# Tuning a nanobody against Csm2

Csm2 is a small subunit of type III CRISPR interference complexes, and the target here comes from Chloroflexota. The site is mostly helical and mixes charged side chains with hydrophobic patches.

Target sequence, possibly one domain of the protein: MGAVIRKRKINKGGRMSTVKEIMNADSSGKEMVTFSDAKGKELARDLKRSQIRNIFAEARKIESEWGMSSSAAMRSLNMLKPKLAYQAKRHKEVEPLRLVLVEAIDEVGNAKTEGEREQKFQRFMDLFESILAYHRFHGGN

Starting nanobody: QVQLQESGGGLVQPGGSLRLSCAASGTINYGGSRGWYRQAPGKERELVASILPLDLKIYAESVEGRFTISRDNVKNTLYLQMNSLKPEDTAMYYCRDRGPSSWGQGTQVTVSS

Folding the sequences together gives this model.
Amino acid sequence: MGAVIRKRKINKGGRMSTVKEIMNADSSGKEMVTFSDAKGKELARDLKRSQIRNIFAEARKIESEWGMSSSAAMRSLNMLKPKLAYQAKRHKEVEPLRLVLVEAIDEVGNAKTEGEREQKFQRFMDLFESILAYHRFHGGN
Amino acid sequence: QVQLQESGGGLVQPGGSLRLSCAASGTINYGGSRGWYRQAPGKERELVASILPLDLKIYAESVEGRFTISRDNVKNTLYLQMNSLKPEDTAMYYCRDRGPSSWGQGTQVTVSS
């Protein structure tokens, strides 16, 4: 017995899942795609294609490192946060991307097992790749 | 876990075409992306094409317009149609299912006269 009423808070101005929800729940990927569509459109206004691709290349290096040592890759992933802060200070158009990525990286770090951490890291990569795709779709130079 | 089997590689002339297939079996998580990567000797594995949930497709700049990724969810098979092949496309091609973090064994594509 015991009915569980699930409540999903949607702020009045927002119509999207949070990054935390995408990282921890979104089993179908629908929330990730919807979020990335909106975020990619926002970023396309000012963020250059080369800027987002260069940051994604860093994430790709971390992914490659994960296959060799997950602990070393996780350290590299954590170090991406200060790199993004530096880039966003120099290039304010990076900030909306930085906020998303830092939140997703924190969720990877919050995983309780190595298996969960790997799965969340793969969600981080899918989220970032999805944003990259929609940035291009929405006319990002 | 998912098991991936690539096929369709081979030797082809410049300008030619190949179609790669990646059959998936076992437990499939449709929440993650599926894609094709390639690795030439002495180089790192690079993304060629990816298909994300809801059929969002991404291509490497070097292959855009020439390669097409698609999938058949009934057969659980991922495809890469490669047209206008160049010697630079020579590599081992791998498919990947990022949801369960799985890779195939690879299929060799060689483009030479």
């Amino acid at each position: 017995m015991g009915a569980v009423i699930r409540k999903r808070k949607i702020n009045k101005g927002g119509r999207m899942s949070t990054v935390k929800e995408i990282m921890n729940a979104d089993s179908s990927g629908k929330e990730m795609v919807t979020f990335s569509d909106a975020k990619g459109k926002e970023l396309a206004r000012d963020l250059k294609r080369s800027q987002i691709r260069n940051i994604f290349a860093e994430a790709r290096k971390i992914e490659s490192e994960w296959g060799m040592s997950s602990s070393a890759a996780m350290r590299s992933l954590n170090m991406l946060k200060p790199k993004l802060a530096y880039q966003a200070k120099r290039h304010k158009e990076v900030e909306p991307l930085r906020l998303v990525l830092v939140e997703a990286i924190d969720e990877v770090g919050n995983a309780k097992t190595e298996g969960e951490r790997e799965q969340k890291f793969q969600r981080f990569m899918d989220l970032f790749e999805s944003i990259l795709a929609y940035h291009r779709f929405h006319g990002g130079n | 876990q998912v098991q991936l089997q690539e096929s369709g590689g081979g030797l082809v002339q410049p300008g030619g075409s190949l179609r790669l297939s990646c059959a998936a079996s076992g437990t499939i998580n449709y929440g993650g992306s599926r894609g094709w990567y390639r690795q030439a000797p002495g180089k790192e594995r690079e993304l060629v094409a990816s298909i994300l949930p809801l059929d969002l497709k991404i291509y490497a700049e070097s292959v855009e317009g020439r390669f097409t990724i698609s999938r058949d969810n009934v057969k659980n098979t991922l495809y890469l149609q490669m047209n206008s092949l160049k010697p630079e496309d020579t590599a081992m091609y791998y498919c990947r299912d990022r949801g369960p973090s799985s890779w195939g064994q690879g299929t060799q594509v060689t483009v030479s006269s």

All structures and changes in binding come from computer prediction, with nothing measured at the bench. Numbering is sequential along each chain and follows no antibody scheme. Mutations are always in the nanobody, and each candidate is built from and compared with the working design, the best so far.

## The CDR2 and CDR3 contacts

The first candidate, L54W/I58L/Y59K, lowers predicted affinity. In the starting CDR2, L54 rests on target V33, I58 lies against target E129 and A133, and Y59 grazes target R136. The candidate has no reliable binding pose. Tryptophan may be too bulky at 54, but the three mutations cannot be judged separately.

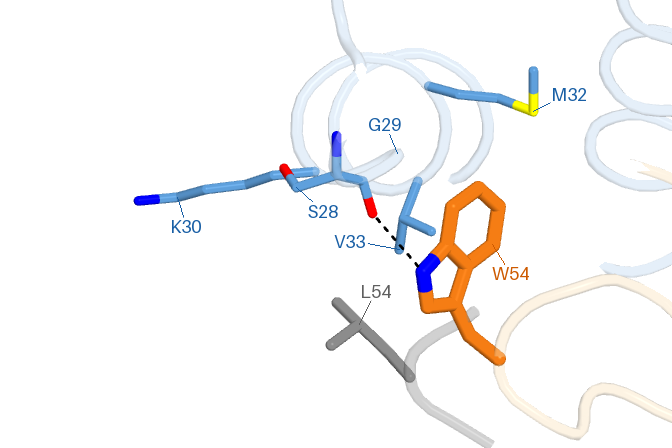
L54W beside target K30, M32 and V33, with the old side chain gray, the new one orange and target residues blue. In every panel, a dashed line is a polar contact in that particular model; the text counts only contacts that most of the models share.

With L54Y/R96S/R98F, predicted affinity drops sharply. In CDR3, R96 forms a salt bridge with target E63, and R98 with target E63, D126 and E129. No dependable pose remains, plausibly because serine and phenylalanine cannot balance this acidic cluster, though the larger residue at 54 may contribute.

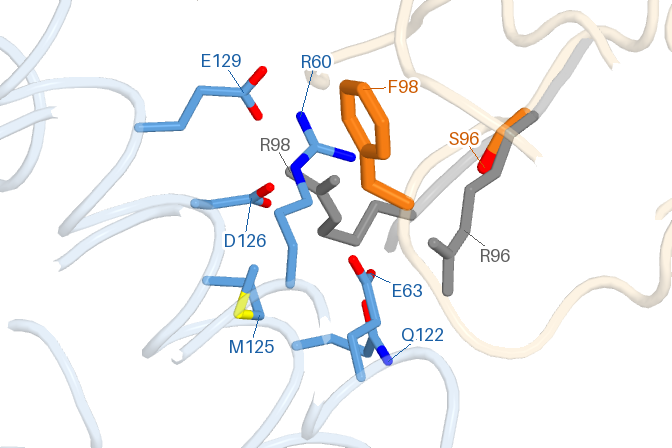
R98F and R96S, overlaid on the earlier pose, near target E63, D126 and E129.

Y30T/L52Y/P53V decreases predicted affinity. Nanobody Y30 has no lasting contact, whereas L52 sits on target S130 and P53 on target G29 and V33. The pose becomes uncertain, perhaps because tyrosine crowds the surface or the loop loses proline's rigidity.

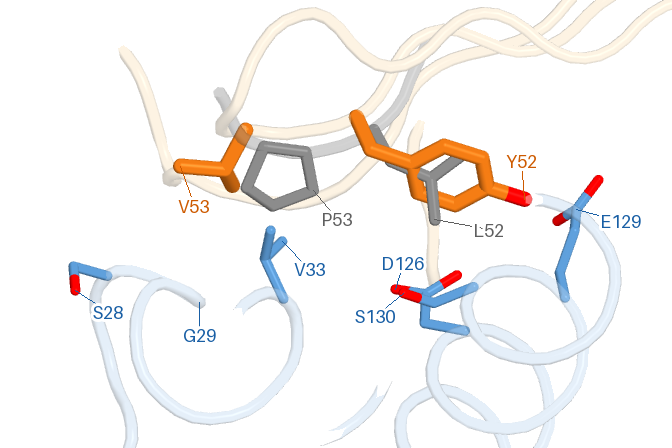
L52Y and P53V, overlaid on the earlier pose, near target G29, V33 and S130.

## CDR1 and the neighboring loops

G32Y brings a large increase in predicted affinity. The CDR1 glycine only brushes target D126, while tyrosine lies against target Q122 and R123. An aromatic ring suits the flat amide and guanidinium groups of such residues, and the added packing probably outweighs nanobody R98's lost packing against target D126. This candidate becomes the working design.

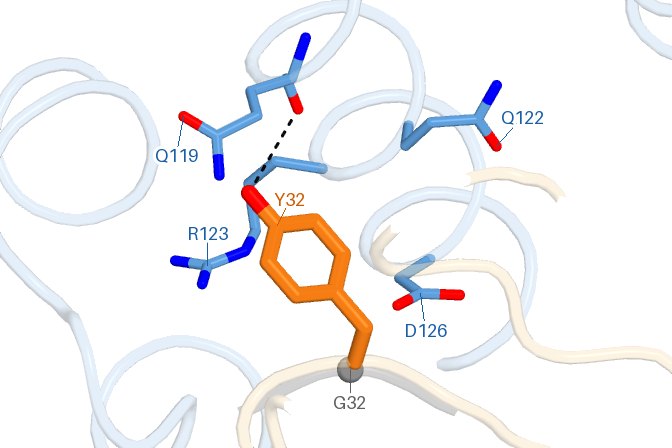
G32Y with target Q119, Q122, R123 and D126.

Predicted affinity falls steeply with Y32D/L54K/R96P, and no pose can be trusted. The mutations remove the new ring, put a charge where L54 meets target K30 and V33, and eliminate R96's salt bridge to target E63. Any of these could be responsible.

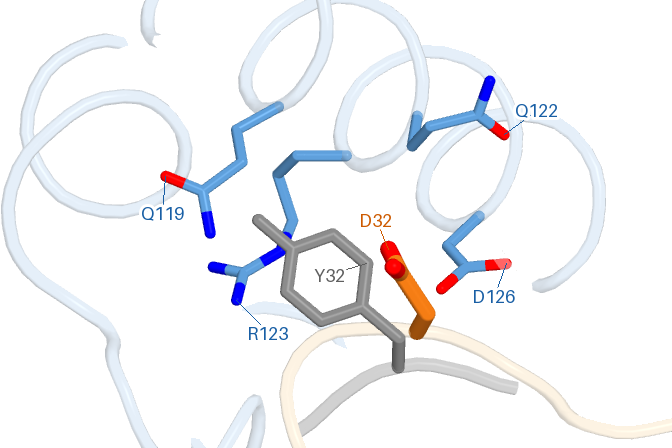
Y32D, overlaid on the earlier pose, near target Q122, R123 and D126.

L52V/P53L/L54F also causes a large decrease in predicted affinity. The original trio covers target S130 and the stretch from G29 to V33. The replacements are all hydrophobic yet give no settled pose, suggesting that shape matters here as well as hydrophobicity.

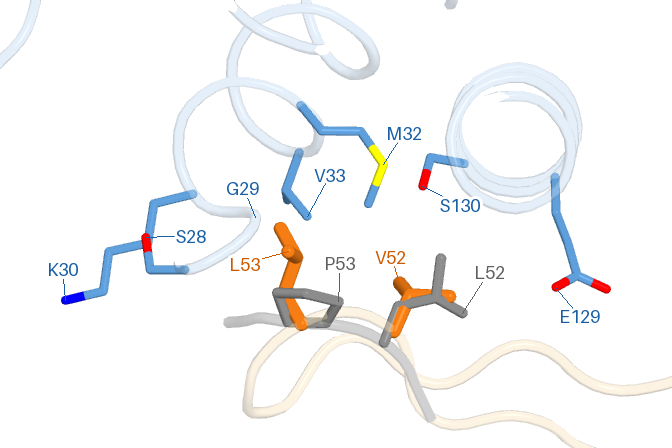
L52V and P53L, overlaid on the earlier pose, near target G29, M32, V33 and S130.

For N29M/I58V/R98H, predicted affinity is much lower. Nanobody N29 hardly reaches target S27, and valine shortens the side chain facing target E129 and A133. Histidine, shorter than arginine and mostly neutral, is unlikely to sustain R98's salt bridges. That is a plausible cause, but the uncertain pose cannot confirm it.

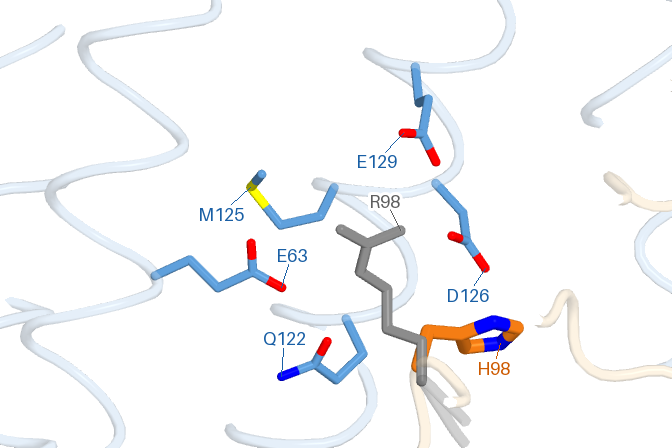
R98H, overlaid on the earlier pose, near target E63, D126 and E129.

L56P alone sharply reduces predicted affinity. Leucine spans target S130, A133 and Y134, while proline keeps only the contact with Y134. Its compact ring covers less of the helix and may also distort CDR2.

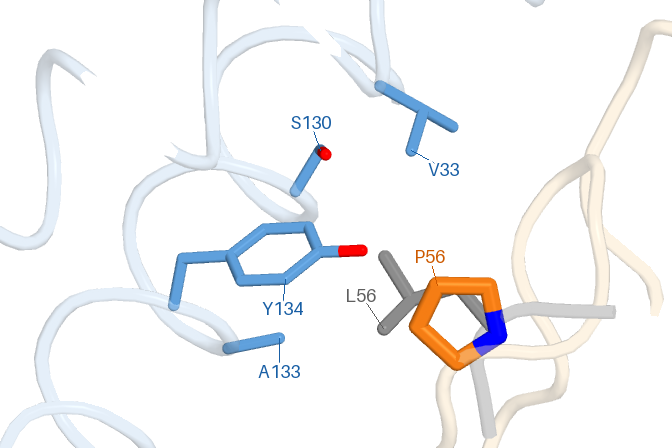
L56P with target S130, A133 and Y134.

Y32N/P53D produces a large drop in predicted affinity and leaves the pose unresolved. Asparagine offers target Q122 and R123 less surface than tyrosine does. Aspartate brings a charge to the nonpolar patch of target G29, M32 and V33, where shedding its water would probably be costly.

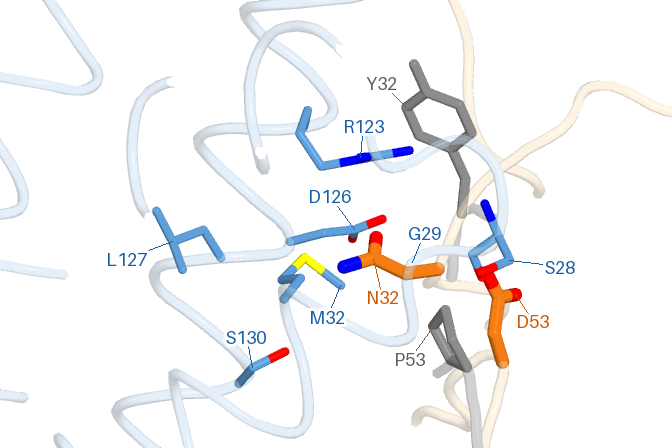
Y32N and P53D, overlaid on the earlier pose, near target G29, M32 and R123.

Predicted affinity decreases greatly with S33E/P53Y. Nanobody S33 hydrogen-bonds to target D126 through both backbone and side chain. Glutamate could repel that aspartate, and tyrosine may overfill the space P53 occupies. No credible pose emerges to distinguish these explanations.

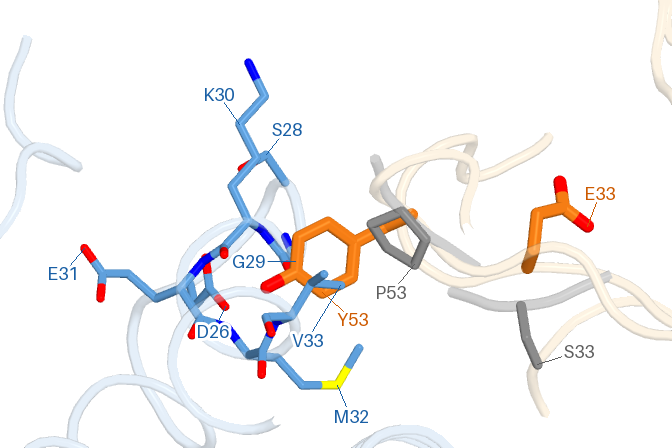
P53Y and S33E, overlaid on the earlier pose, with target G29, M32 and V33.

G31A/Y32F/S33D likewise lowers predicted affinity substantially, with no reliable pose. Nanobody G31 skims the target's S27–G29 loop, R123 and D126, so even a methyl group might crowd it. Aspartate at 33 again sets an acid beside target D126. Phenylalanine keeps the ring at 32, and this combination cannot tell us whether tyrosine's hydroxyl matters.

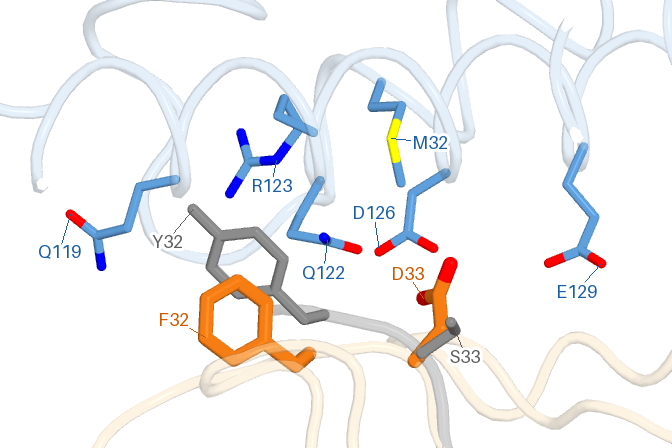
Y32F and S33D, overlaid on the earlier pose, near target Q122, R123 and D126.

R34M leaves predicted affinity essentially unchanged. Neither side chain makes a persistent target contact, which fits the neutral result. Nanobody R96 and R98 now lie near the similarly charged target R60, with no evident net cost. The working design still carries only G32Y.

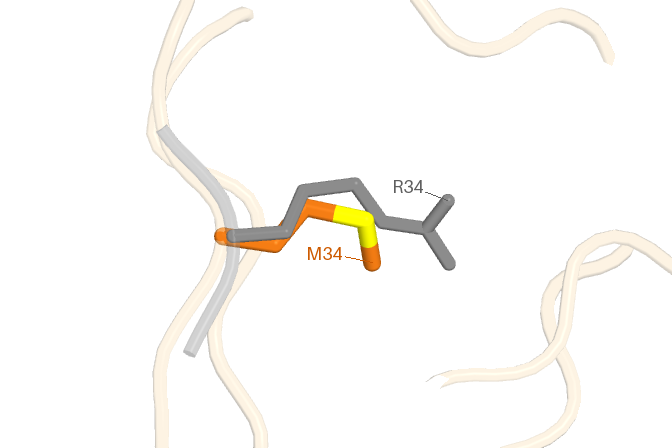
R34M, with no target residue near enough to be drawn.

## The face of the C-terminal helix

L56I/R96S/P100V leads to a steep decline in predicted affinity, and the pose is uncertain. Isoleucine branches nearer the backbone than leucine and may fit target S130, A133 and Y134 less well. Serine gives up R96's salt bridge to target E63, while nanobody P100 has no stable contact to lose.

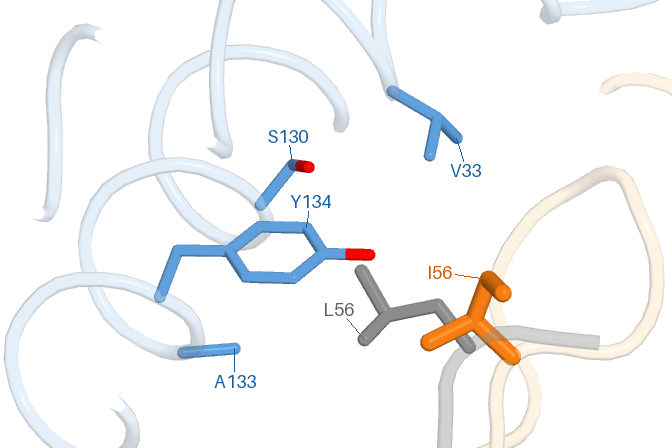
L56I with target S130, A133 and Y134.

With Y32W/P100Y, predicted affinity goes down sharply. Tryptophan keeps the contacts with target Q122 and R123 and adds Q119, while position 100 still has no steady partner. Elsewhere, nanobody L56 loses target S130, and R98 lies close to the positive target R60. These shifts may contribute, but they do not clearly explain so large a loss.

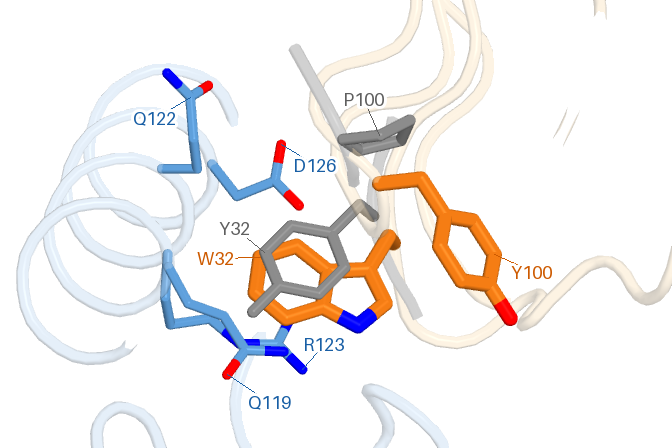
Y32W and P100Y with target Q119, Q122 and R123.

S33G/L56E/I58L gives a large decrease in predicted affinity and no dependable pose. Glycine removes the hydroxyl that bonds to target D126, and leucine reshapes the side chain facing target E129 and A133. Glutamate at 56 is a likely liability, since it places a charge against target A133 and Y134.

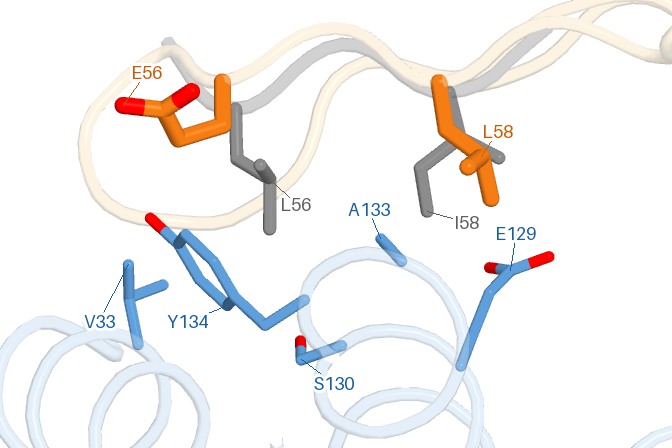
L56E and I58L, overlaid on the earlier pose, near target E129, A133 and Y134.

S33G/I58F increases predicted affinity. Glycine keeps the backbone hydrogen bond to target D126, so the serine hydroxyl appears dispensable here. Phenylalanine retains target E129 and trades A133 for F56 and L132, hydrophobic partners well suited to a ring.

Nanobody G31 also gains a backbone hydrogen bond to target R123, framework Y37 bonds to target E63, and framework L47 meets target F56. Nanobody R98 loses its packing against target M125. The gain belongs to the pair of mutations, and both join G32Y in the working design.

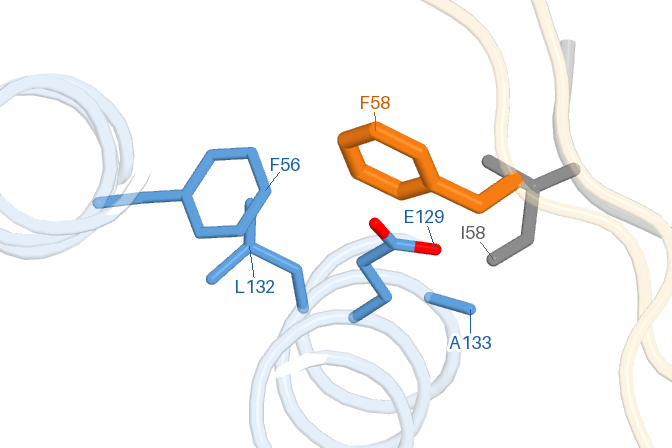
I58F with target F56, E129, L132 and A133.

Predicted affinity rises with I28V/P100S/S101L. Positions 28 and 100 have no steady contact before or after. Serine at 101 only grazes target E118 and Q122, whereas leucine lies along E118, Q119 and Q122, probably using the nonpolar stems of these polar residues.

That packing is the most visible explanation, although no candidate isolates it. The gain comes despite the loss of R96's salt bridge to target E63. All three mutations are kept.

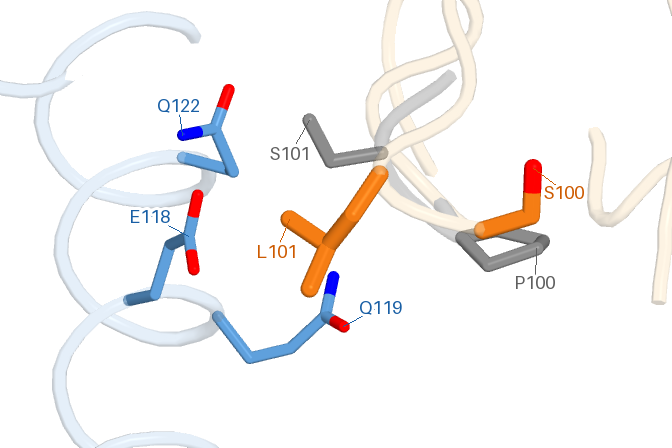
S101L and P100S with target E118, Q119 and Q122.

## The whole interface

The best design carries I28V/G32Y/S33G/I58F/P100S/S101L. Its predicted affinity is far above the starting nanobody's, and its interface is modelled with confidence.

Its sequence is: QVQLQESGGGLVQPGGSLRLSCAASGTVNYGYGRGWYRQAPGKERELVASILPLDLKFYAESVEGRFTISRDNVKNTLYLQMNSLKPEDTAMYYCRDRGSLSWGQGTQVTVSS

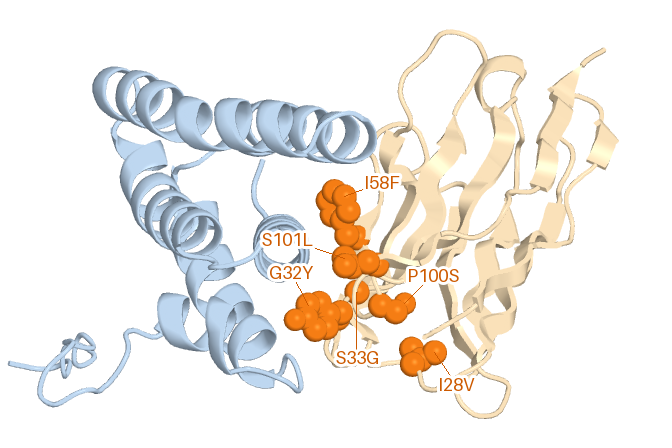
The final complex, with the target pale blue, the nanobody pale orange and side chains that differ from the start as orange spheres.

The predictions favor a binder that pairs a positive charge with the target's acidic center and packs closely around it. Nanobody R98 supplies that charge to target E63, D126 and E129, while the R96 salt bridge appears dispensable. Framework Y37 adds a hydrogen bond to target E63, and nanobody E61 and E64 offer acidic partners to target R49, with E64 also reaching target R136.

Around this center, the best-supported gain is tyrosine at 32 against target Q122 and R123. The favored design also has phenylalanine at 58 against target F56 and L132, and leucine at 101 along target E118, Q119 and Q122. Glycines at 31 and 33 bond through their backbones to target R123 and D126, respectively.

In CDR2, the predictions favor keeping L52, P53, L54 and L56 over the target's G29–V33 and S130–Y134 patches. They argue directly against proline at 56. More tentatively, since these mutations come only in combinations, they disfavor charged or bulkier residues at those CDR2 positions, acids at 33 beside target D126, and replacing Y32 or R98.